# Nanobody mutants against a cystatin domain-containing protein

The target was a cystatin domain-containing protein from Magnoliopsida.

Target sequence: MAFSASFSRSFSLLVIFSFLSLRFSSALRPGGRSAIPNVKSNTEVQDLGKFCVEKYNQVHDSRLVFSEVVQGERQVVSGMKYYLLIEAKDGDVLKKFDAVVVVQAWRHSKQMLSFSPSTD

Starting nanobody, numbered sequentially along the chain: QVQLQESGGGLVQPGGSLRLSCAASGSIFSTSFVGWYRQAPGKQREPVAISITERILYYAEPVKGRFTISRDNAQNKVYLQMNSLKPEDTAVYYCWLYDYDTGRSSWGQGTQVTVSS

Predicted structure:
Amino acid sequence: MAFSASFSRSFSLLVIFSFLSLRFSSALRPGGRSAIPNVKSNTEVQDLGKFCVEKYNQVHDSRLVFSEVVQGERQVVSGMKYYLLIEAKDGDVLKKFDAVVVVQAWRHSKQMLSFSPSTD
Amino acid sequence: QVQLQESGGGLVQPGGSLRLSCAASGSIFSTSFVGWYRQAPGKQREPVAISITERILYYAEPVKGRFTISRDNAQNKVYLQMNSLKPEDTAVYYCWLYDYDTGRSSWGQGTQVTVSS
């Protein structure tokens, strides 16, 4: 009885604290960065990664071939700011790049702020 | 699916005011952009006011200073207070919700606002 009650209370507090911590972290930091869930199956994020590679190619007369956004973070600002880890082929070599892009979905506006080789 | 229902449209004289209301079901506003578009006869649907968060707001230039967007995340409602209305504000006004986890937009059915003498 005492062990069962103590265990149940401890388990419940841990679960509640964990959920509260996650919720408060997200809610307490407007404009804070958070991980993008299910990046590889998120067609909007994948299309955004492709946009970044295509924009970089256009500006730098480059021939990178977009492969996949492998992970990313986002941040609510005056829109959504994305921090993407993108895989793209440079010739036959698969490489990783860091891109930062701001999207205002209501204006169909995309502005790539940076695109550079990722440092492992 | 998110369902959006608008209310508060109507006929009003120039210089008048209206308050639009939009109720959402099946969604959490706190993880979405919410707001209002409008479509005037013969024109494309255009953004009017967007609540990015409760505090970060976007207004189209023609409505700045006249329209005020607000949201109630607890009741899943978004409002558009429209003051100093002009004939060029005549349009169907659509509630819009954007789930930034999925990139999916949801639209209301529209409510007519007519500003005429």
């Amino acid at each position: 009885m005492a062990f069962s009650a103590s265990f149940s209370r401890s388990f419940s507090l841990l679960v509640i604290f964990s959920f509260l911590s996650l919720r408060f972290s997200s809610a307490l930091r407007p404009g804070g960065r958070s991980a993008i869930p299910n990046v590889k199956s998120n067609t909007e994020v994948q299309d955004l990664g492709k946009f970044c590679v295509e924009k970089y190619n256009q500006v730098h007369d480059s021939r990178l071939v977009f492969s996949e956004v492998v992970q990313g973070e986002r941040q609510v600002v005056s829109g959504m700011k994305y921090y993407l880890l993108i895989e793209a082929k440079d010739g036959d070599v698969l490489k990783k790049f860091d891109a930062v892009v701001v999207v205002q979905a209501w204006r169909h506006s995309k502005q790539m702020l940076s695109f550079s080789p990722s440092t492992d | 699916q998110v369902q959006l229902q608008e209310s508060g449209g109507g006929l009003v004289q120039p210089g008048g005011s209206l308050r639009l209301s939009c109720a959402a079901s099946g969604s959490i506003f706190s993880t979405s952009f919410v707001g209002w578009y409008r479509q005037a006869p013969g024109k494309q649907r255009e953004p009017v006011a967007i609540s990015i968060t409760e505090r970060i707001l976007y207004y189209a230039e023609p409505v700045k200073g006249r329209f005020t967007i607000s949201r109630d995340n607890a009741q899943n409602k978004v409002y558009l207070q429209m003051n100093s209305l002009k004939p060029e504000d005549t349009a169907v006004y659509y509630c819009w919700l954007y789930d930034y986890d999925t990139g999916r937009s949801s639209w209301g059915q529209g409510t007519q606002v007519t500003v005429s003498s």

All structures and binding changes here were computed predictions, not laboratory measurements.

## CDR3 contacts and the residues around target Trp106

The first mutant changed binder isoleucine 28 to valine and glycine 103 to phenylalanine, and the pair looked about neutral for predicted binding. Position 28, in CDR1, had no steady target contact in either form. In CDR3, Gly103 had made a backbone hydrogen bond to target Glu44, whereas Phe103 lay against target Glu44, Val45 and Tyr82. The binder also shifted, rearranging its CDR2 contacts. Gains and losses may have cancelled, and the starting design was retained.

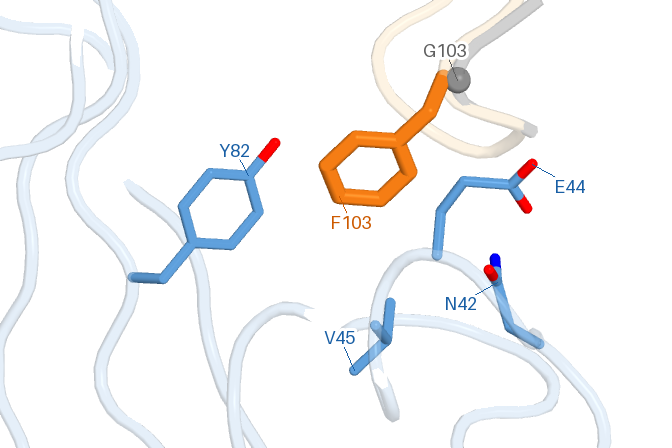
Glycine 103 to phenylalanine, with the old residue in gray, the new one in orange and target Asn42, Glu44, Val45 and Tyr82 in blue. The close-ups each come from a single predicted structure, whose polar contacts are dashed; the text counts only contacts that most of the models share.

With binder isoleucine 50 changed to tryptophan and aspartate 101 to asparagine, the predicted grip on the target was far looser than before. Ile50 in CDR2 had rested against target Trp106. Asp101 in CDR3 had formed a salt bridge with target Arg74 and a backbone hydrogen bond to target Asn42. The mutant could not be placed reliably. Crowding at position 50 and the lost charge at 101 were both possible causes.

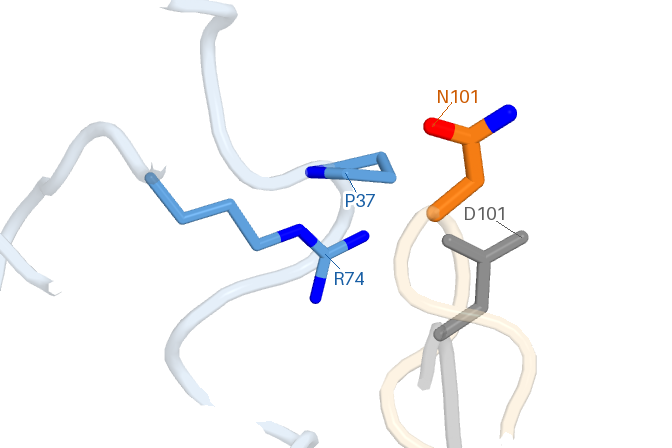
Aspartate 101 to asparagine, with target Pro37 and Arg74.

Against the best design so far, changing binder aspartate 101 to arginine was predicted to leave binding about the same. The salt bridge and backbone hydrogen bond disappeared, leaving Arg101 only grazing target Arg74, and binder Tyr98 lost its hydrogen bond to target Glu44. Tolerance of a full charge reversal suggested that the salt bridge was dispensable in this design. The mutation was not kept.

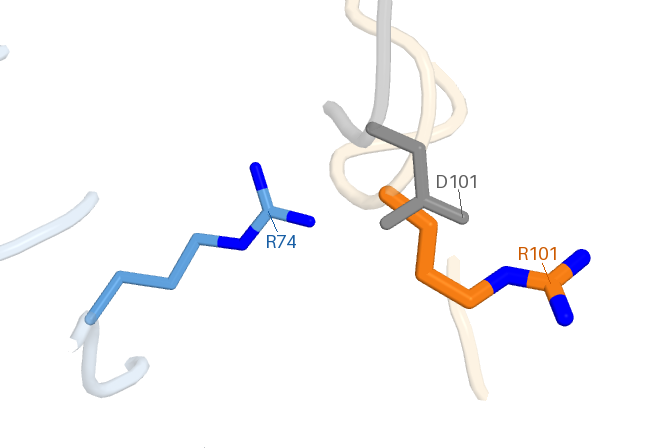
Aspartate 101 to arginine, with target Arg74.

The mutant changing binder isoleucine 50 to leucine was expected to bind less tightly than the best design so far. Where Ile50 had packed against target Trp106, there was now no dependable bound arrangement. Leucine has the same size and similar hydrophobicity but branches one carbon farther from the backbone, so this contact probably depended on shape.

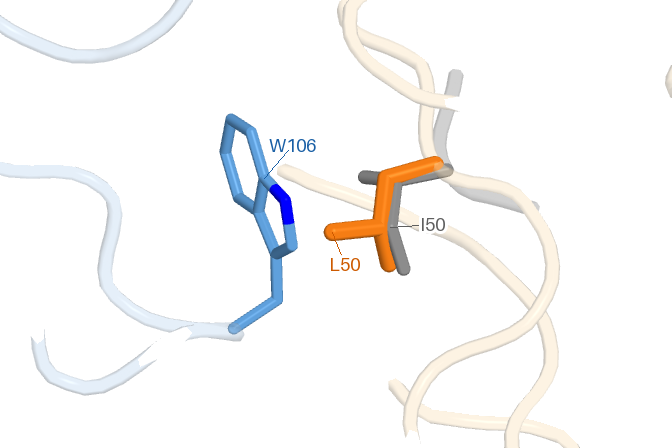
Isoleucine 50 to leucine, overlaid on the earlier design's pose, with target Trp106.

For binder tyrosine 98 to phenylalanine, the bottom line was essentially unaffected predicted binding. Removing the hydroxyl from this CDR3 residue ended its hydrogen bond to target Glu44, but the ring stayed against target Ala105. The binder shifted, its Ile52 moving to target Val76 and its Leu57 meeting target Trp106. The hydrogen bond apparently mattered little, or the new packing made up for it. Tyr98 was retained.

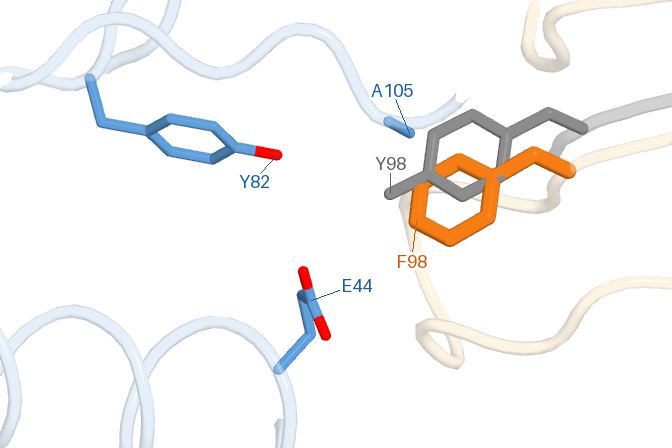
Tyrosine 98 to phenylalanine, with target Glu44, Tyr82 and Ala105.

Changing binder tyrosine 98 to arginine and aspartate 101 to serine seemed to hurt modelled binding. The original residues had touched target Glu44, Ala105, Asn42 and Arg74, and the mutant's placement was uncertain. Since their polar contacts had been lost before without evident cost, removal of the aromatic ring at 98 was a reasonable suspect, although neither mutation was tested alone.

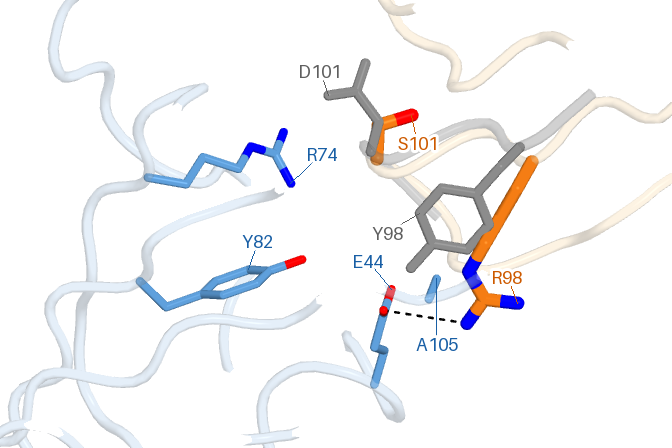
Tyrosine 98 to arginine and aspartate 101 to serine, with target Glu44, Arg74, Tyr82 and Ala105.

After binder tyrosine 58 was changed to arginine and aspartate 101 to phenylalanine, the computed grip was much looser. Tyr58 in CDR2 had leaned on target Trp106 and Arg107, and no trustworthy complex emerged for the mutant. Trading that ring for a positive charge near a target arginine could have been unfavorable, as could putting a bulky hydrophobic group at the polar site of Asp101. The two effects could not be separated.

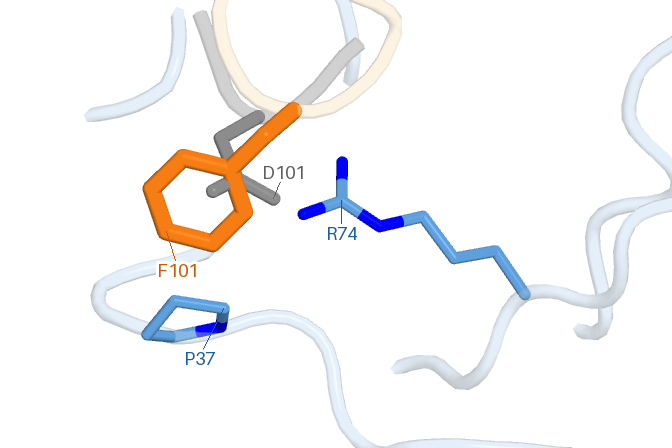
Aspartate 101 to phenylalanine, with target Pro37 and Arg74.

## CDR2 and the periphery of the interface

Against the best design so far, still the starting sequence, changing binder isoleucine 52 to leucine was predicted to make a better binder. Ile52 had touched target Ser78 and Trp106, whereas Leu52 settled on Val76, in a target strand. As the pose shifted, binder Arg55 gained a hydrogen bond to the Val76 backbone, binder Leu57 reached target Trp106, and binder Ile56 left target Val77.

Leucine's branching may have fitted the hydrophobic valine better. Similar rearrangements had appeared in neutral mutants, so the shift alone did not explain the gain. Leu52 was carried forward.

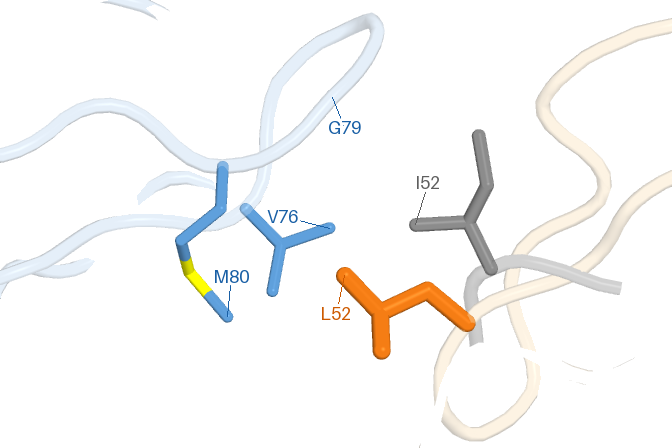
Isoleucine 52 to leucine, with the old binder overlaid on the new pose beside target Val76, Gly79 and Met80.

The mutant combining binder isoleucine 28 to valine with aspartate 99 to asparagine was expected to bind more tightly than the Leu52 design. Neither position held a steady target contact before or after, so the contacts offered no explanation. Removing a negative charge from CDR3 might have acted indirectly on the loop, but neither mutation could be credited alone. Both were carried forward.

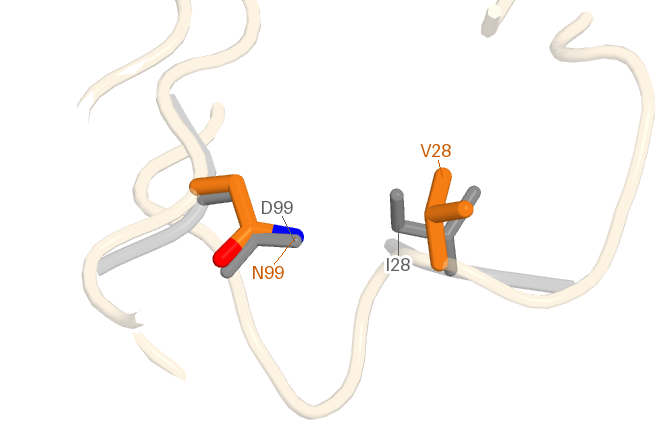
Isoleucine 28 to valine and aspartate 99 to asparagine, with no target residue close enough to be drawn.

For binder leucine 57 to asparagine, the prediction came down to poorer binding. Leu57 had by now been lying against both target Ser78 and Trp106, while the polar asparagine found no lasting partner. The binder moved, bringing its Leu52 onto those two residues and losing the hydrogen bonds from its Tyr98 to target Glu44 and its Asp101 to target Asn42. A hydrophobic side chain at 57 probably helped hold the pose, and leucine was retained.

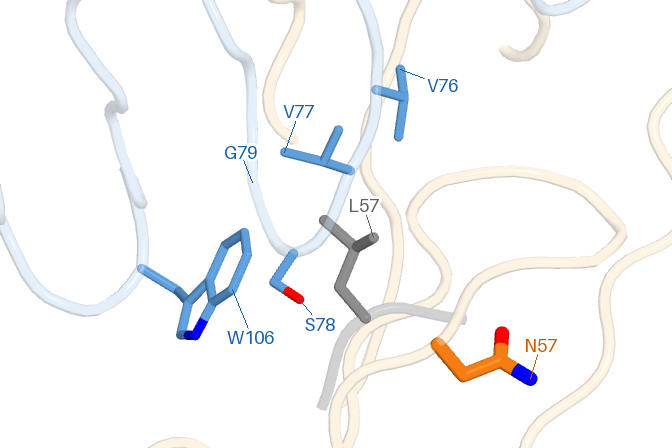
Leucine 57 to asparagine, with target Val76, Val77, Ser78, Gly79 and Trp106.

Changing binder tyrosine 58 to glycine appeared to hurt predicted binding severely. The ring that had touched target Trp106 was gone, and Gly58 merely brushed target Arg23 and Phe24. In the altered pose, binder Pro47 and Ile50 met target Leu22, and binder Leu52 met target Phe24. The move toward other target residues suggested that Tyr58 helped anchor the binder at Trp106, though glycine's flexibility could also have contributed. The mutation was dropped.

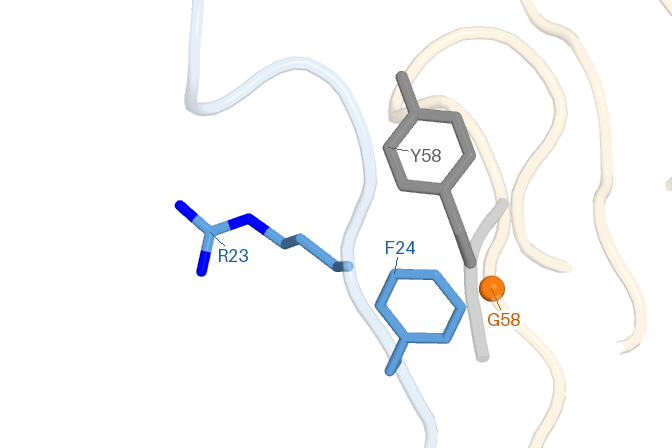
Tyrosine 58 to glycine, with the old binder overlaid on the new pose beside target Arg23 and Phe24.

## CDR3 and CDR2 along the target's strands and helices

With binder tyrosine 100 changed to glycine, the predicted grip was tighter than before. Tyr100 in CDR3 had packed against target Arg74 and Met80, while Gly100 made only glancing contact with target Asn42, Glu44, Arg74 and Tyr82. The new interactions came from its neighbors: binder Tyr98 now packed against target Glu44, and binder Asp101 added a backbone-to-backbone hydrogen bond with target Thr43. A smaller, more flexible residue may have let the loop sit closer to this helix. Gly100 was carried forward.

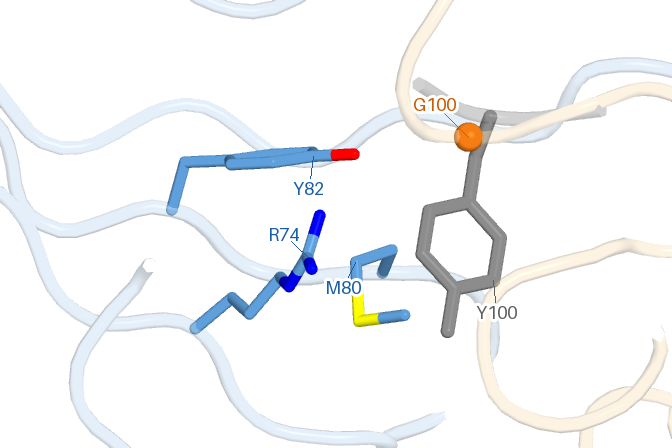
Tyrosine 100 to glycine, with target Arg74, Met80 and Tyr82.

Against this new best design, changing binder isoleucine 50 to phenylalanine was predicted to make a far poorer binder. Ile50 had still been against target Trp106, and the mutant had no reliable placement. Taken with the leucine and tryptophan mutants, this suggested a snug space that suited isoleucine's shape and had little room for an aromatic ring.

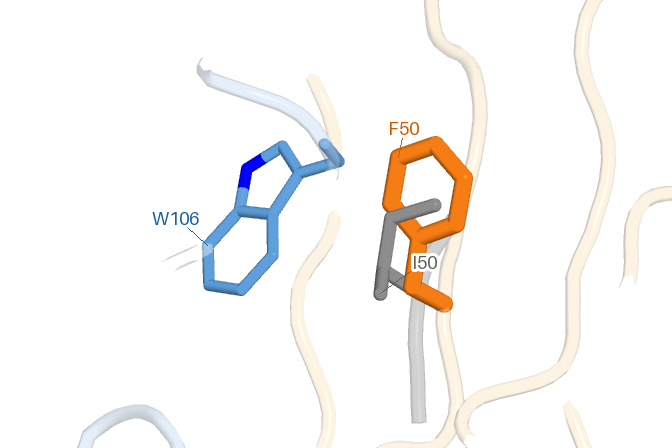
Isoleucine 50 to phenylalanine, overlaid on the earlier design's pose, with target Trp106.

The mutant changing binder arginine 55 to histidine was expected to bind less tightly than the best design so far. Both versions of this CDR2 residue touched target Val76, but only arginine hydrogen-bonded to its backbone. The shorter histidine probably could not put a donor in the same place, and Arg55 stayed.

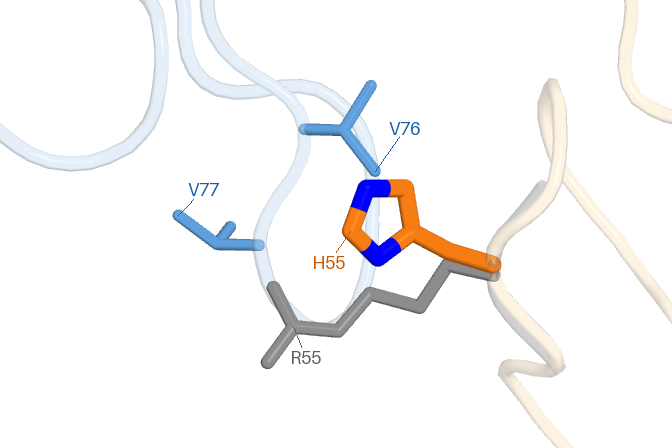
Arginine 55 to histidine, with target Val76 and Val77.

For binder leucine 57 to tyrosine together with tyrosine 58 to phenylalanine, the upshot was much poorer predicted binding. Both original residues had contacted target Trp106, with Leu57 also touching target Ser78. The mutant's pose was too uncertain to interpret. Added bulk at 57 may have disrupted this cluster, but a role for the lost hydroxyl at 58 could not be excluded.

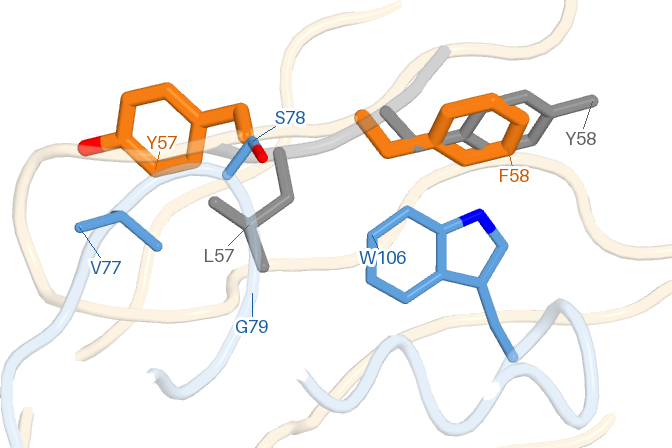
Leucine 57 to tyrosine and tyrosine 58 to phenylalanine, overlaid on the earlier design's pose, with target Val77, Ser78, Gly79 and Trp106.

Changing binder aspartate 101 to threonine and glycine 103 to lysine seemed to weaken modelled binding greatly. Asp101 had by then held a hydrogen bond to target Asn42, backbone-to-backbone bonds with target Thr43 and Glu44, and the salt bridge with target Arg74. Gly103 had only skimmed Glu44. No convincing complex was found for the mutant. The branched threonine or the long lysine might have disturbed the closely seated loop, and neither was kept.

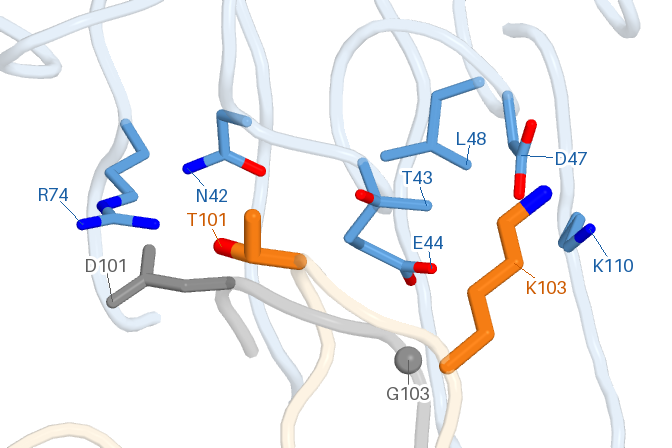
Aspartate 101 to threonine and glycine 103 to lysine, overlaid on the earlier design's pose, with target residues including Asn42, Thr43, Glu44 and Arg74.

## The whole interface

The best design overall was: QVQLQESGGGLVQPGGSLRLSCAASGSVFSTSFVGWYRQAPGKQREPVAISLTERILYYAEPVKGRFTISRDNAQNKVYLQMNSLKPEDTAVYYCWLYNGDTGRSSWGQGTQVTVSS

It carried isoleucine 28 to valine, isoleucine 52 to leucine, aspartate 99 to asparagine and tyrosine 100 to glycine. It was predicted to bind far better than the starting nanobody, with a confidently modelled interface.

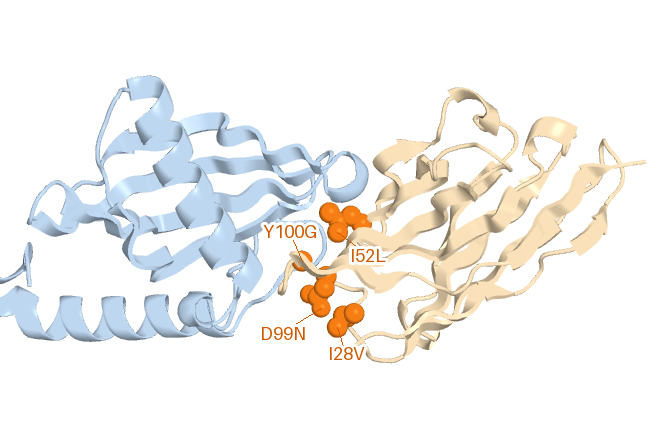
The final complex, with the target in pale blue, the binder in pale orange and the side chains that differ from the start as orange spheres.

The predictions favored a closely fitted hydrophobic cluster around target Trp106, built from binder Phe33, Pro47, Ile50, Leu57, Tyr58 and Trp96. Of these, only positions 50, 57 and 58 were varied, and they preferred isoleucine, leucine and tyrosine respectively. Beside the cluster, the predictions favored leucine at binder position 52, against target Val76 and Met80, and a long hydrogen-bond donor, arginine, at 55 to reach the Val76 backbone.

In CDR3, they favored glycine at 100, with the neighboring backbone paired to target Thr43 and Glu44, and accepted either tyrosine or phenylalanine at 98 against target Ala105. The charge of binder Asp101 looked dispensable early on, but its later network of bonds made aspartate the safer choice. Binder Val28 and Asn99 were favored as a pair despite lacking steady contacts.

By these predictions, the binder changes to avoid were different branching or aromatic bulk at 50, a shorter donor at 55, a small polar residue at 57 and removal of the ring at 58. Tyrosine at 57, phenylalanine at 58, arginine at 98 and lysine at 103 were also suspect, though only on the evidence of double mutants.